Scientist: The starting design is a 66-residue minibinder against a (deoxy)nucleoside triphosphate pyrophosphohydrolase from Bacillota.

The target sequence is: MKHLEVSAAILIYKDYLLCTQRGEGKYKYVSFKYEFPGGKIEPGESPKEALRRELFEEMDVDIKTENMQFFYTVNHKYPDFEVTMHSFFCPMKSDAFNLKEHIDYKWVDIDNIDSLDWAPADIPIVRELKKKGLYYSWEL

The binder starts as: MKLSEHKPEFRKALQEFQGRQEKAFAKKFPGASAEEELAFEQSIAAVVDVGFDAFDAAEAEEKRQQ

Predicted structure:
């Protein structure tokens, strides 16, 4: 079975999280689902380097790797592949972005984050966010 | 005083602690491999999880005594 290693961003601006919706794809179980944006870690990349590249490519957001904070690793088995997803808090300096691949987005606070139709692999991250909260400060 | 009233402050302190440890590791070991860095980050996150679990346990015990 194919195994993918991916990085995902918990994009935060003023207590709101940016959640993005997938378009139609190869697999029905993730098509049109909400997800934390990110993508595959390529050979020679660290998880944070891959995430920085993907955020810039997918949405014109550049977050330096030093401003990313590890949150949670999910191991999930889909019917056609397995995924290991490393998630990182990624504070945004503004609410500006430009979606190039996702079909929609929502800004949600922590109280409402579980209201979206999440891809299965992203659900454990949502649960951990509700448990731990977003109360942090670090220099940008 | 009830522990639940301090939970937001405790969460913030744990998350700030984690951030400080990650930044310190990156500064002290700039030659660390991606695998070493991730392993450190996961280890610090696990320590932080113990803190959350201990607080939750103490909060639950306080509630039982009320």
């Amino acid at each position: 079975m194919k195994h993918l290693e991916v990085s995902a961003a918990i994009l935060i601006y003023k207590d709101y999280l940016l959640c993005t919706q997938r378009g139609e794809g190869k697999y029905k179980y993730v098509s049109f689902k909400y997800e934390f944006p990110g993508g595959k870690i390529e050979p020679g990349e660290s998880p944070k380097e891959a995430l920085r590249r993907e955020l810039f490519e997918e949405m014109d957001v550049d977050i330096k790797t030093e401003n990313m904070q590890f949150f949670y690793t999910v191991n999930h088995k889909y019917p056609d592949f397995e995924v290991t997803m490393h998630s990182f808090f990624c504070p945004m300096k503004s609410d500006a972005f430009n979606l190039k691949e996702h079909i929609d987005y929502k800004w949600v606070d922590i109280d409402n984050i579980d209201s979206l139709d999440w891809a299965p692999a992203d659900i454990p991250i949502v649960r951990e966010l509700k448990k731990k909260g977003l109360y942090y400060s670090w220099e940008l | 005083m009830k522990l639940s009233e301090h939970k937001p402050e405790f969460r913030k302190a744990l998350q700030e602690f984690q951030g400080r440890q990650e930044k310190a590791f990156a500064k002290k070991f700039p030659g660390a491999s991606a695998e070493e860095e991730l392993a450190f980050e996961q280890s610090i996150a696990a320590v932080v999880d113990v803190g959350f679990d201990a607080f939750d346990a103490a909060e639950a015990e306080e509630k039982r005594q009320q």

How does it sit on the target?

Colleague: The structures and every effect on binding described here come from computation rather than experiment. Two binder helices lie against the target. On the first, P8, R11 and K12 rest against target Y135, Q15 hydrogen-bonds to the backbone of that loop, and Q18 and E22 reach the strand carrying target Q69 and F70. On the second, L38, E41, Q42 and A45 gather around target F70, while D49, F52 and D53 meet the target's K131 and K132. Binder E22 and E41 both form salt bridges with target K48.

Scientist: What happens in round one, with Q18H+E41D+F52M?

Colleague: The modelled interaction gets much weaker, and the binder has no reliable placement. Q18 had hydrogen-bonded to the target's F70 backbone, E41 had paired with target K48, and F52 had leaned on target K132. A shorter aspartate may struggle to reach the lysine, but the three effects can't be separated.

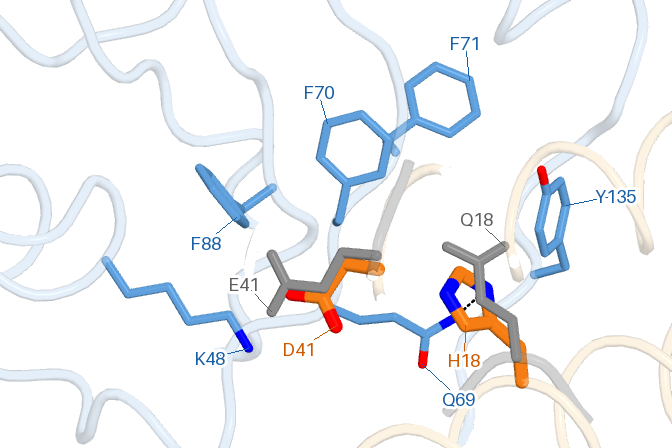
Q18H and E41D near target K48, Q69 and F70, with old side chains in gray, new ones in orange and target residues in blue. Dashes in these pictures mark polar contacts in a single prediction; the discussion ignores those that don't recur across predictions.

Scientist: And A34L by itself?

Colleague: That weakens the modelled interaction. The alanine sits against target S46, and with leucine the pose becomes uncertain. There may be too little room beside that loop for a larger side chain.

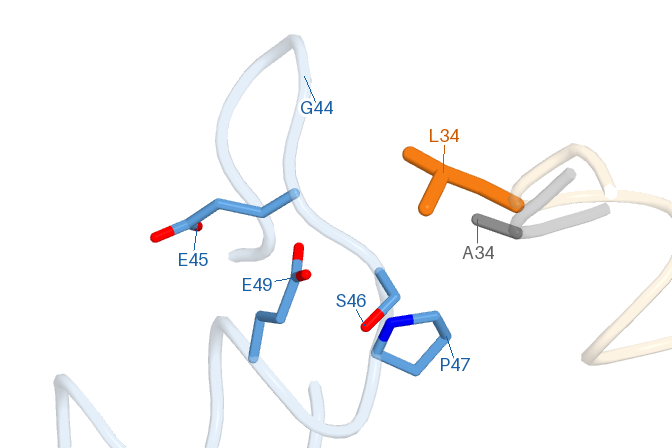
A34L beside target E45, S46 and P47.

Scientist: Round three brings A13S+K23R. How does that go?

Colleague: The modelled interaction gets stronger, and this becomes the working design. K23 only grazed the target, whereas R23 hydrogen-bonds to target S137 and lies against W138. Binder E16 also gains contact with target S137. Position 13 has no lasting contact either way, so arginine's broad, hydrogen-bonding tip is the likelier contributor, though it isn't tested alone.

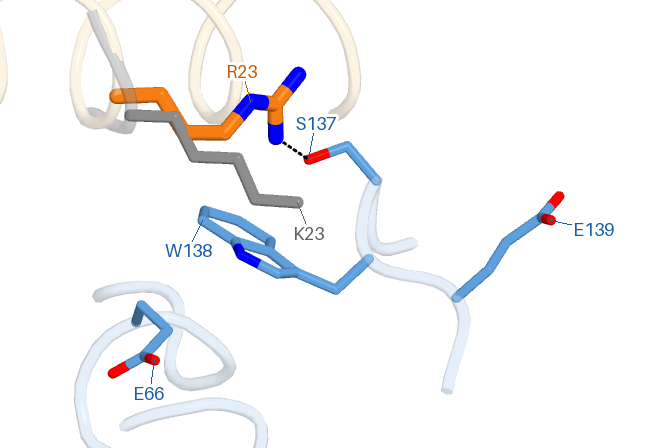
K23R with target E66, S137, W138 and E139.

Scientist: What about adding K12R+Q42N?

Colleague: A much weaker modelled interaction results, with no dependable pose. K12 had touched target Y135, while Q42 had rested on target F70 and hydrogen-bonded to T73. Asparagine keeps the amide but is a carbon shorter, so lost reach is one possible cause.

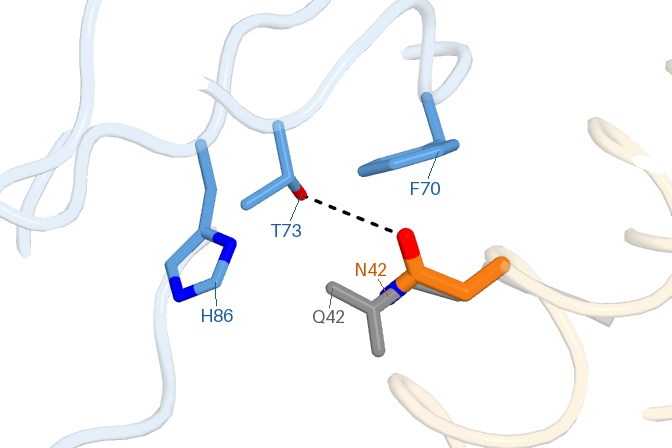
Q42N near target F70, T73 and H86.

Scientist: What does R11Y do in round five?

Colleague: It strengthens the modelled interaction and is kept. The arginine's hydrogen bond to the target's K131 backbone goes, but tyrosine still lies against target K132 and Y135, and binder L38 gains contact with target P47. A neutral ring plausibly suits this spot better than a positive charge next to two lysines.

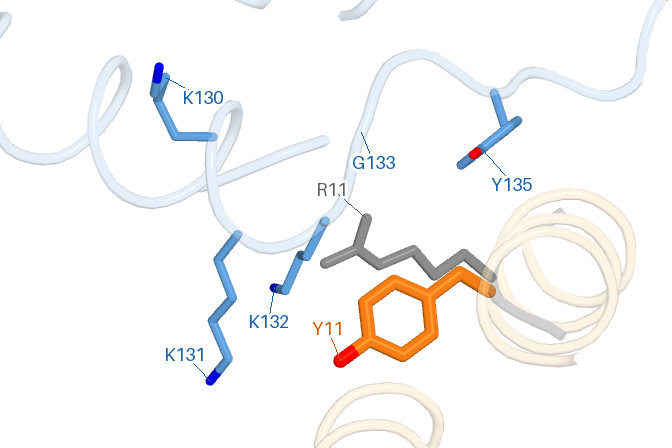
R11Y beside target K131, K132 and Y135.

Scientist: And if F52I comes next?

Colleague: The modelled interaction is about unchanged, so F52 stays. Isoleucine covers target K132 as phenylalanine did, suggesting that either nonpolar group can serve against the lysine's carbon chain. Binder Q15 loses its hydrogen bonds to the backbone of target G133 and Y135, with little net effect.

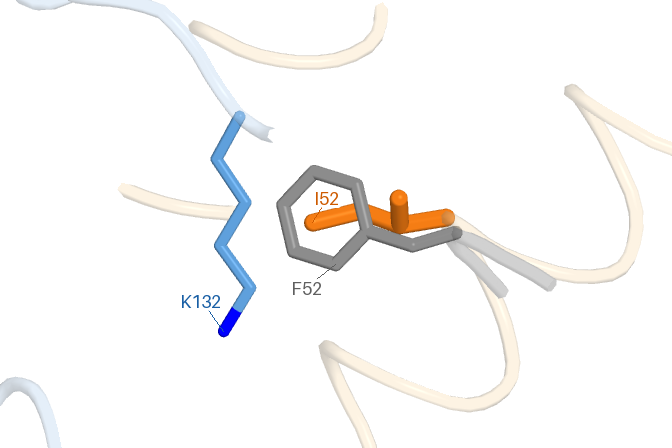
F52I next to target K132.

Scientist: Round seven is K12R+Q15F. What comes of it?

Colleague: The modelled interaction grows stronger, and both substitutions join the working design. F15 keeps the backbone hydrogen bond to target Q69 and trades glutamine's bonds to the loop for packing among target F71, F89, K132, Y135 and Y136. Binder Q18 also picks up contact with target Q69, while R12 hardly reaches the target Y135 that K12 rested on. Filling that largely aromatic pocket probably explains the gain, although the two changes come together.

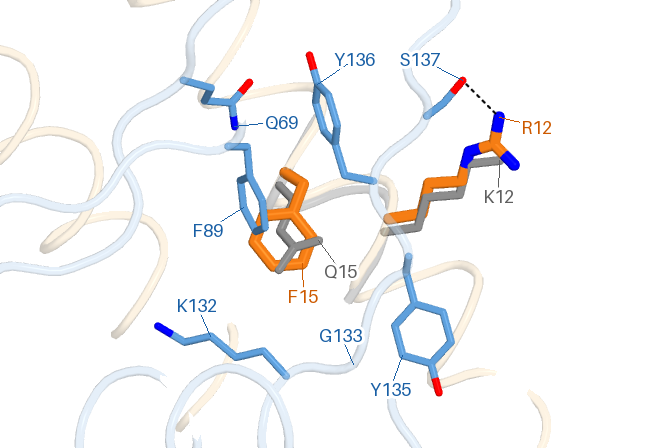
Q15F and K12R with target Q69, F89, K132, Y135 and Y136.

Scientist: How does E22N+R23N+E41L fare?

Colleague: The modelled interaction becomes far weaker. Both salt bridges to target K48 disappear. L41 still touches target F70, but N22 loses the glutamate's hydrogen bond to that residue's backbone. R23 is by now only brushing the target, so I suspect the loss of the two acids matters most.

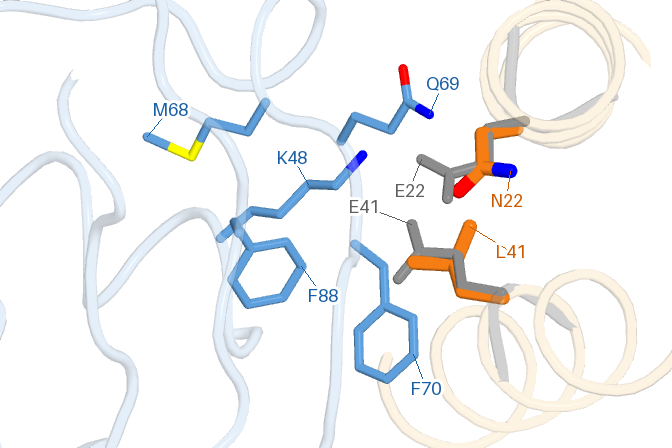
E22N and E41L near target K48, Q69 and F70.

Scientist: What about D49Y in round nine?

Colleague: It leaves the modelled interaction weaker. Tyrosine hydrogen-bonds to the target's F71 backbone and lies along target K132, but the aspartate's salt bridge to that lysine is gone, as is binder F15's contact with it. The new contacts apparently don't repay those losses.

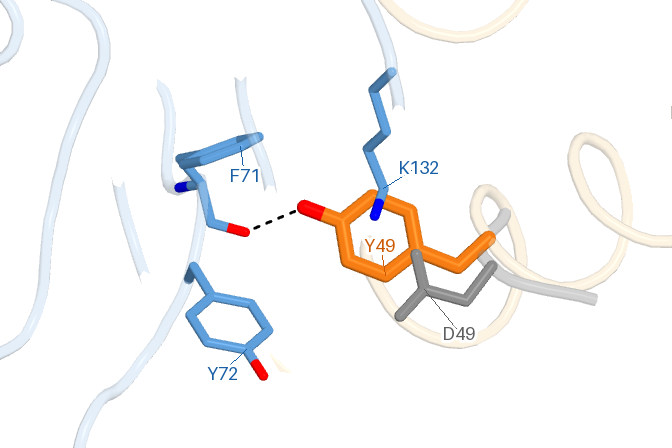
D49Y with target F71, Y72 and K132.

Scientist: Then comes Q42N+A45L. What is the result?

Colleague: Here the modelled interaction weakens sharply. Both positions still touch target F70, but N42 lacks the hydrogen bond to target T73. Binder L38 also comes off target F70, and binder A34 off target S46. The shorter amide, crowding by leucine, or both could be responsible.

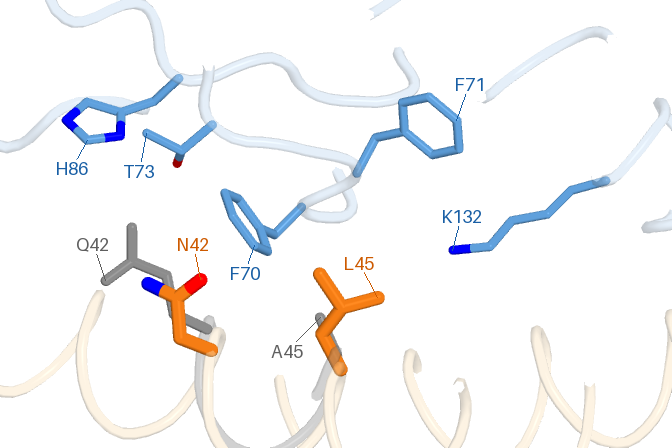
Q42N and A45L near target F70, T73 and H86.

Scientist: And A45P alone?

Colleague: The modelled interaction is much weaker. Proline touches target F70 just as alanine did, so the contacts don't explain it. Proline lacks the backbone amide hydrogen that a helix uses, and it may distort the binder's second helix.

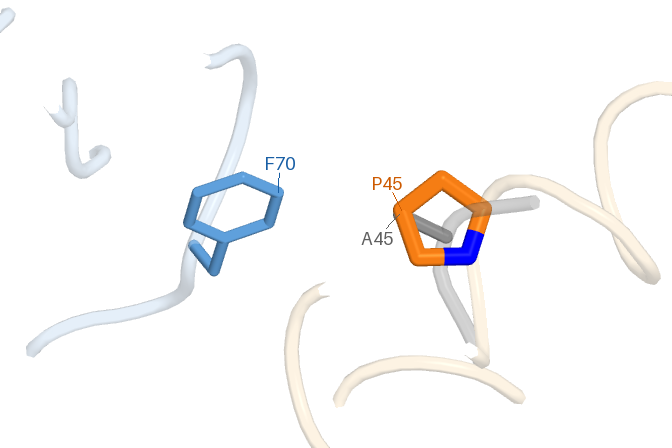
A45P beside target F70.

Scientist: Round twelve is E62Q. What does it do?

Colleague: The modelled interaction holds roughly steady, and the substitution isn't kept. Neither side chain has a stable contact with the target, so removing this charge seems to matter little, although binder L38 loses its contact with target P47.

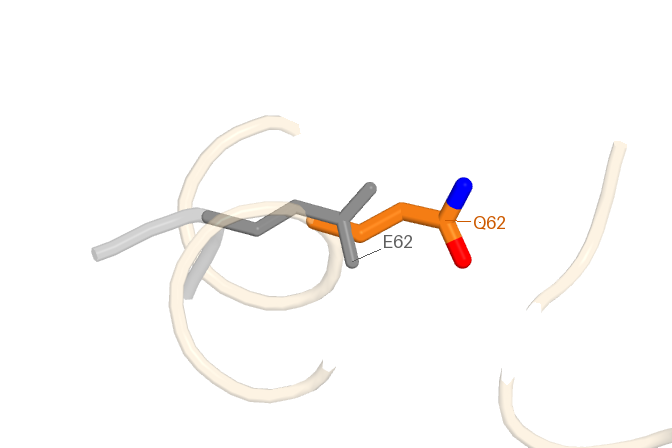
E62Q on the binder, with no target residue close enough to draw.

Scientist: What follows from Y11F+A34G+A45S?

Colleague: A stronger modelled interaction, so all three enter the working design. F11 keeps the contacts with target K132 and Y135, which suggests the tyrosine hydroxyl is dispensable. S45 stays against target F70, and G34 only skims target S46 and P47, where alanine had rested on S46. These contacts don't reveal which substitution helps, or why.

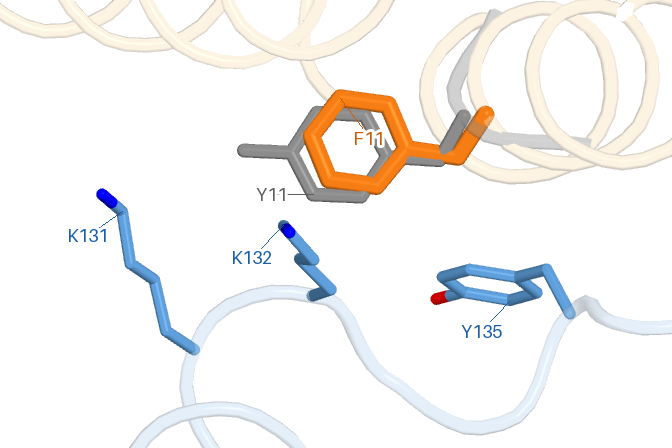
Y11F beside target K131, K132 and Y135.

Scientist: How about F11Y+F15L in round fourteen?

Colleague: The modelled interaction gets weaker. Position 11 keeps its partners, but L15 retains only the backbone hydrogen bond to target Q69 and loses the packing in the aromatic pocket. Binder D53's salt bridge to target K131 also goes. Being nonpolar may not be enough at position 15 without the ring's size and shape, though the change at 11 could contribute.

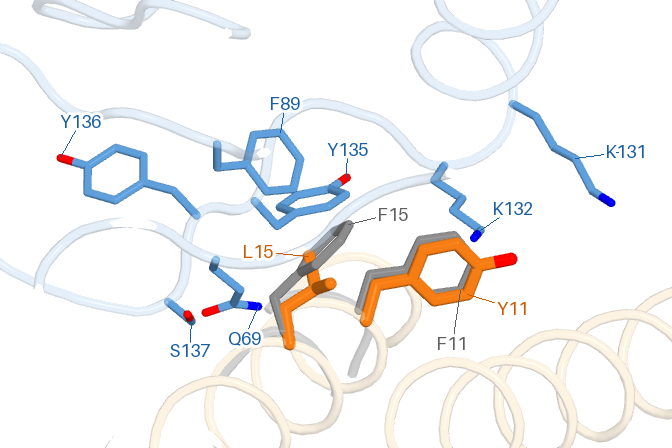
F15L and F11Y with target Q69, F89, K132, Y135 and Y136.

Scientist: What happens with F15H+E22K+R23L?

Colleague: They weaken the modelled interaction greatly. H15 touches target Y135 and hydrogen-bonds to the target's K132 backbone, but gives up most of the pocket. K22 puts a positive charge beside target K48, which now pairs with binder E37, and binder Q18 loses its hold on target Q69 and F70. Position 23 has little contact before or after, so the poorer packing and reversed charge are the likelier causes.

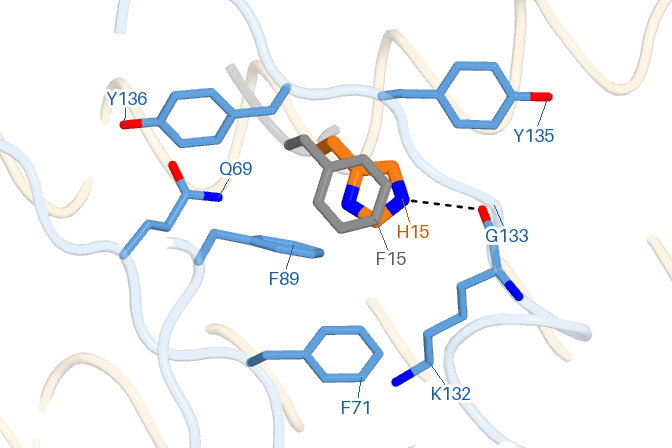
F15H among target F71, F89, K132, Y135 and Y136.

Scientist: Round sixteen has E22R+L38Y+E41K. How does it turn out?

Colleague: The modelled interaction is far weaker, and no trustworthy pose emerges. Both acids that paired with target K48 become positive, so repulsion is a reasonable inference. Tyrosine may also fit poorly where L38 nestled among target P47, F70 and H86.

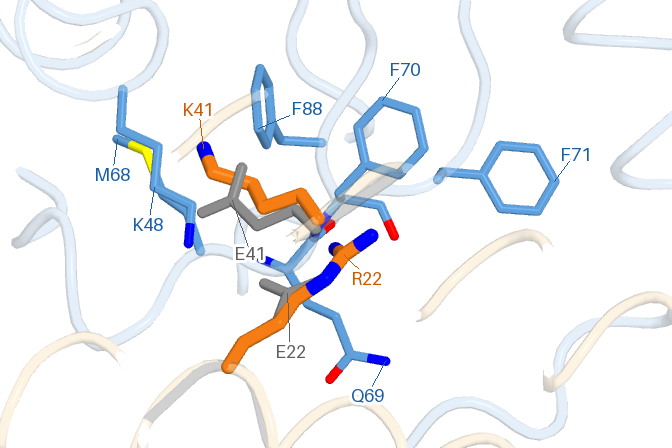
E22R and E41K near target K48, Q69 and F70, with the variant laid onto the earlier design's pose.

Scientist: And P8Y+G19S?

Colleague: That pair makes the modelled interaction weaker, so the working design stands. Y8 rests on target Y135 as proline did. S19 hydrogen-bonds to target Y136 in place of glycine's backbone bond to target Q69. Binder R12 and E16 gain some packing, but E16 loses a hydrogen bond to target S137, and binder F15 loses target F71 and Y135. A side chain at 19 may nudge the ring out of place, though this round doesn't isolate it.

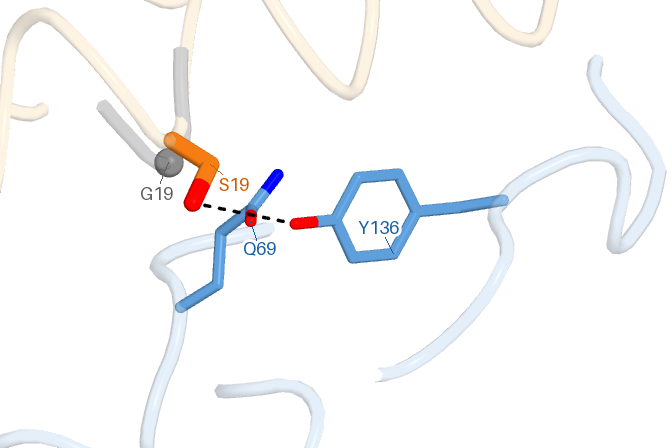
G19S with target Q69 and Y136.

Scientist: Which design comes out best overall?

Colleague: The one from round thirteen, whose modelled interaction is much stronger than the starting design's and whose interface is confidently predicted. Relative to the start, it carries R11F+K12R+A13S+Q15F+K23R+A34G+A45S.

Its sequence is: MKLSEHKPEFFRSLFEFQGRQERAFAKKFPGASGEEELAFEQSISAVVDVGFDAFDAAEAEEKRQQ

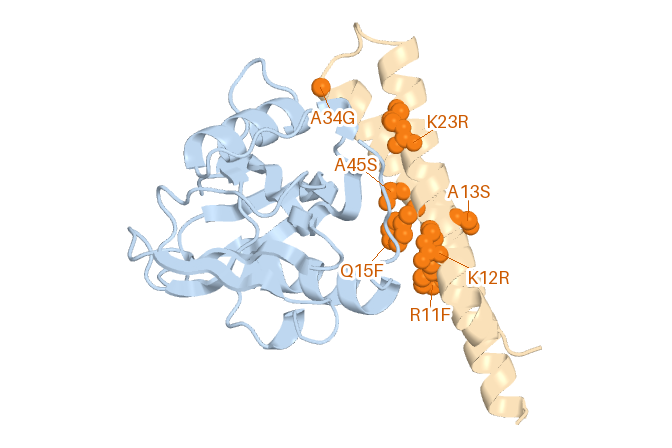
The whole final complex, with the target in pale blue, the binder in pale orange and side chains that differ from the start as orange spheres.

Scientist: So what does this target want from a binder?

Colleague: The predictions favor aromatic rings on the first helix: one at 11 against target K132 and Y135, and phenylalanine at 15 in the pocket lined by target F71, F89, Y135 and Y136. They also favor acids facing the target's lysines, with binder E22 and E41 at K48, binder D49 at K132, and binder D53, never varied, at K131. Around target F70, the best design keeps leucine at 38 and hydrogen-bonding glutamines at 18 and 42. Small residues appear to suit binder positions 19, 34 and 45, while 52 accepts either phenylalanine or isoleucine.

The predictions argue against proline at 45, leucine at 34 and tyrosine at 49. With less certainty, because those substitutions come in groups, they also discourage neutral or positive residues facing target K48, shorter side chains at 41 and 42, and leucine or histidine in place of the phenylalanine at 15.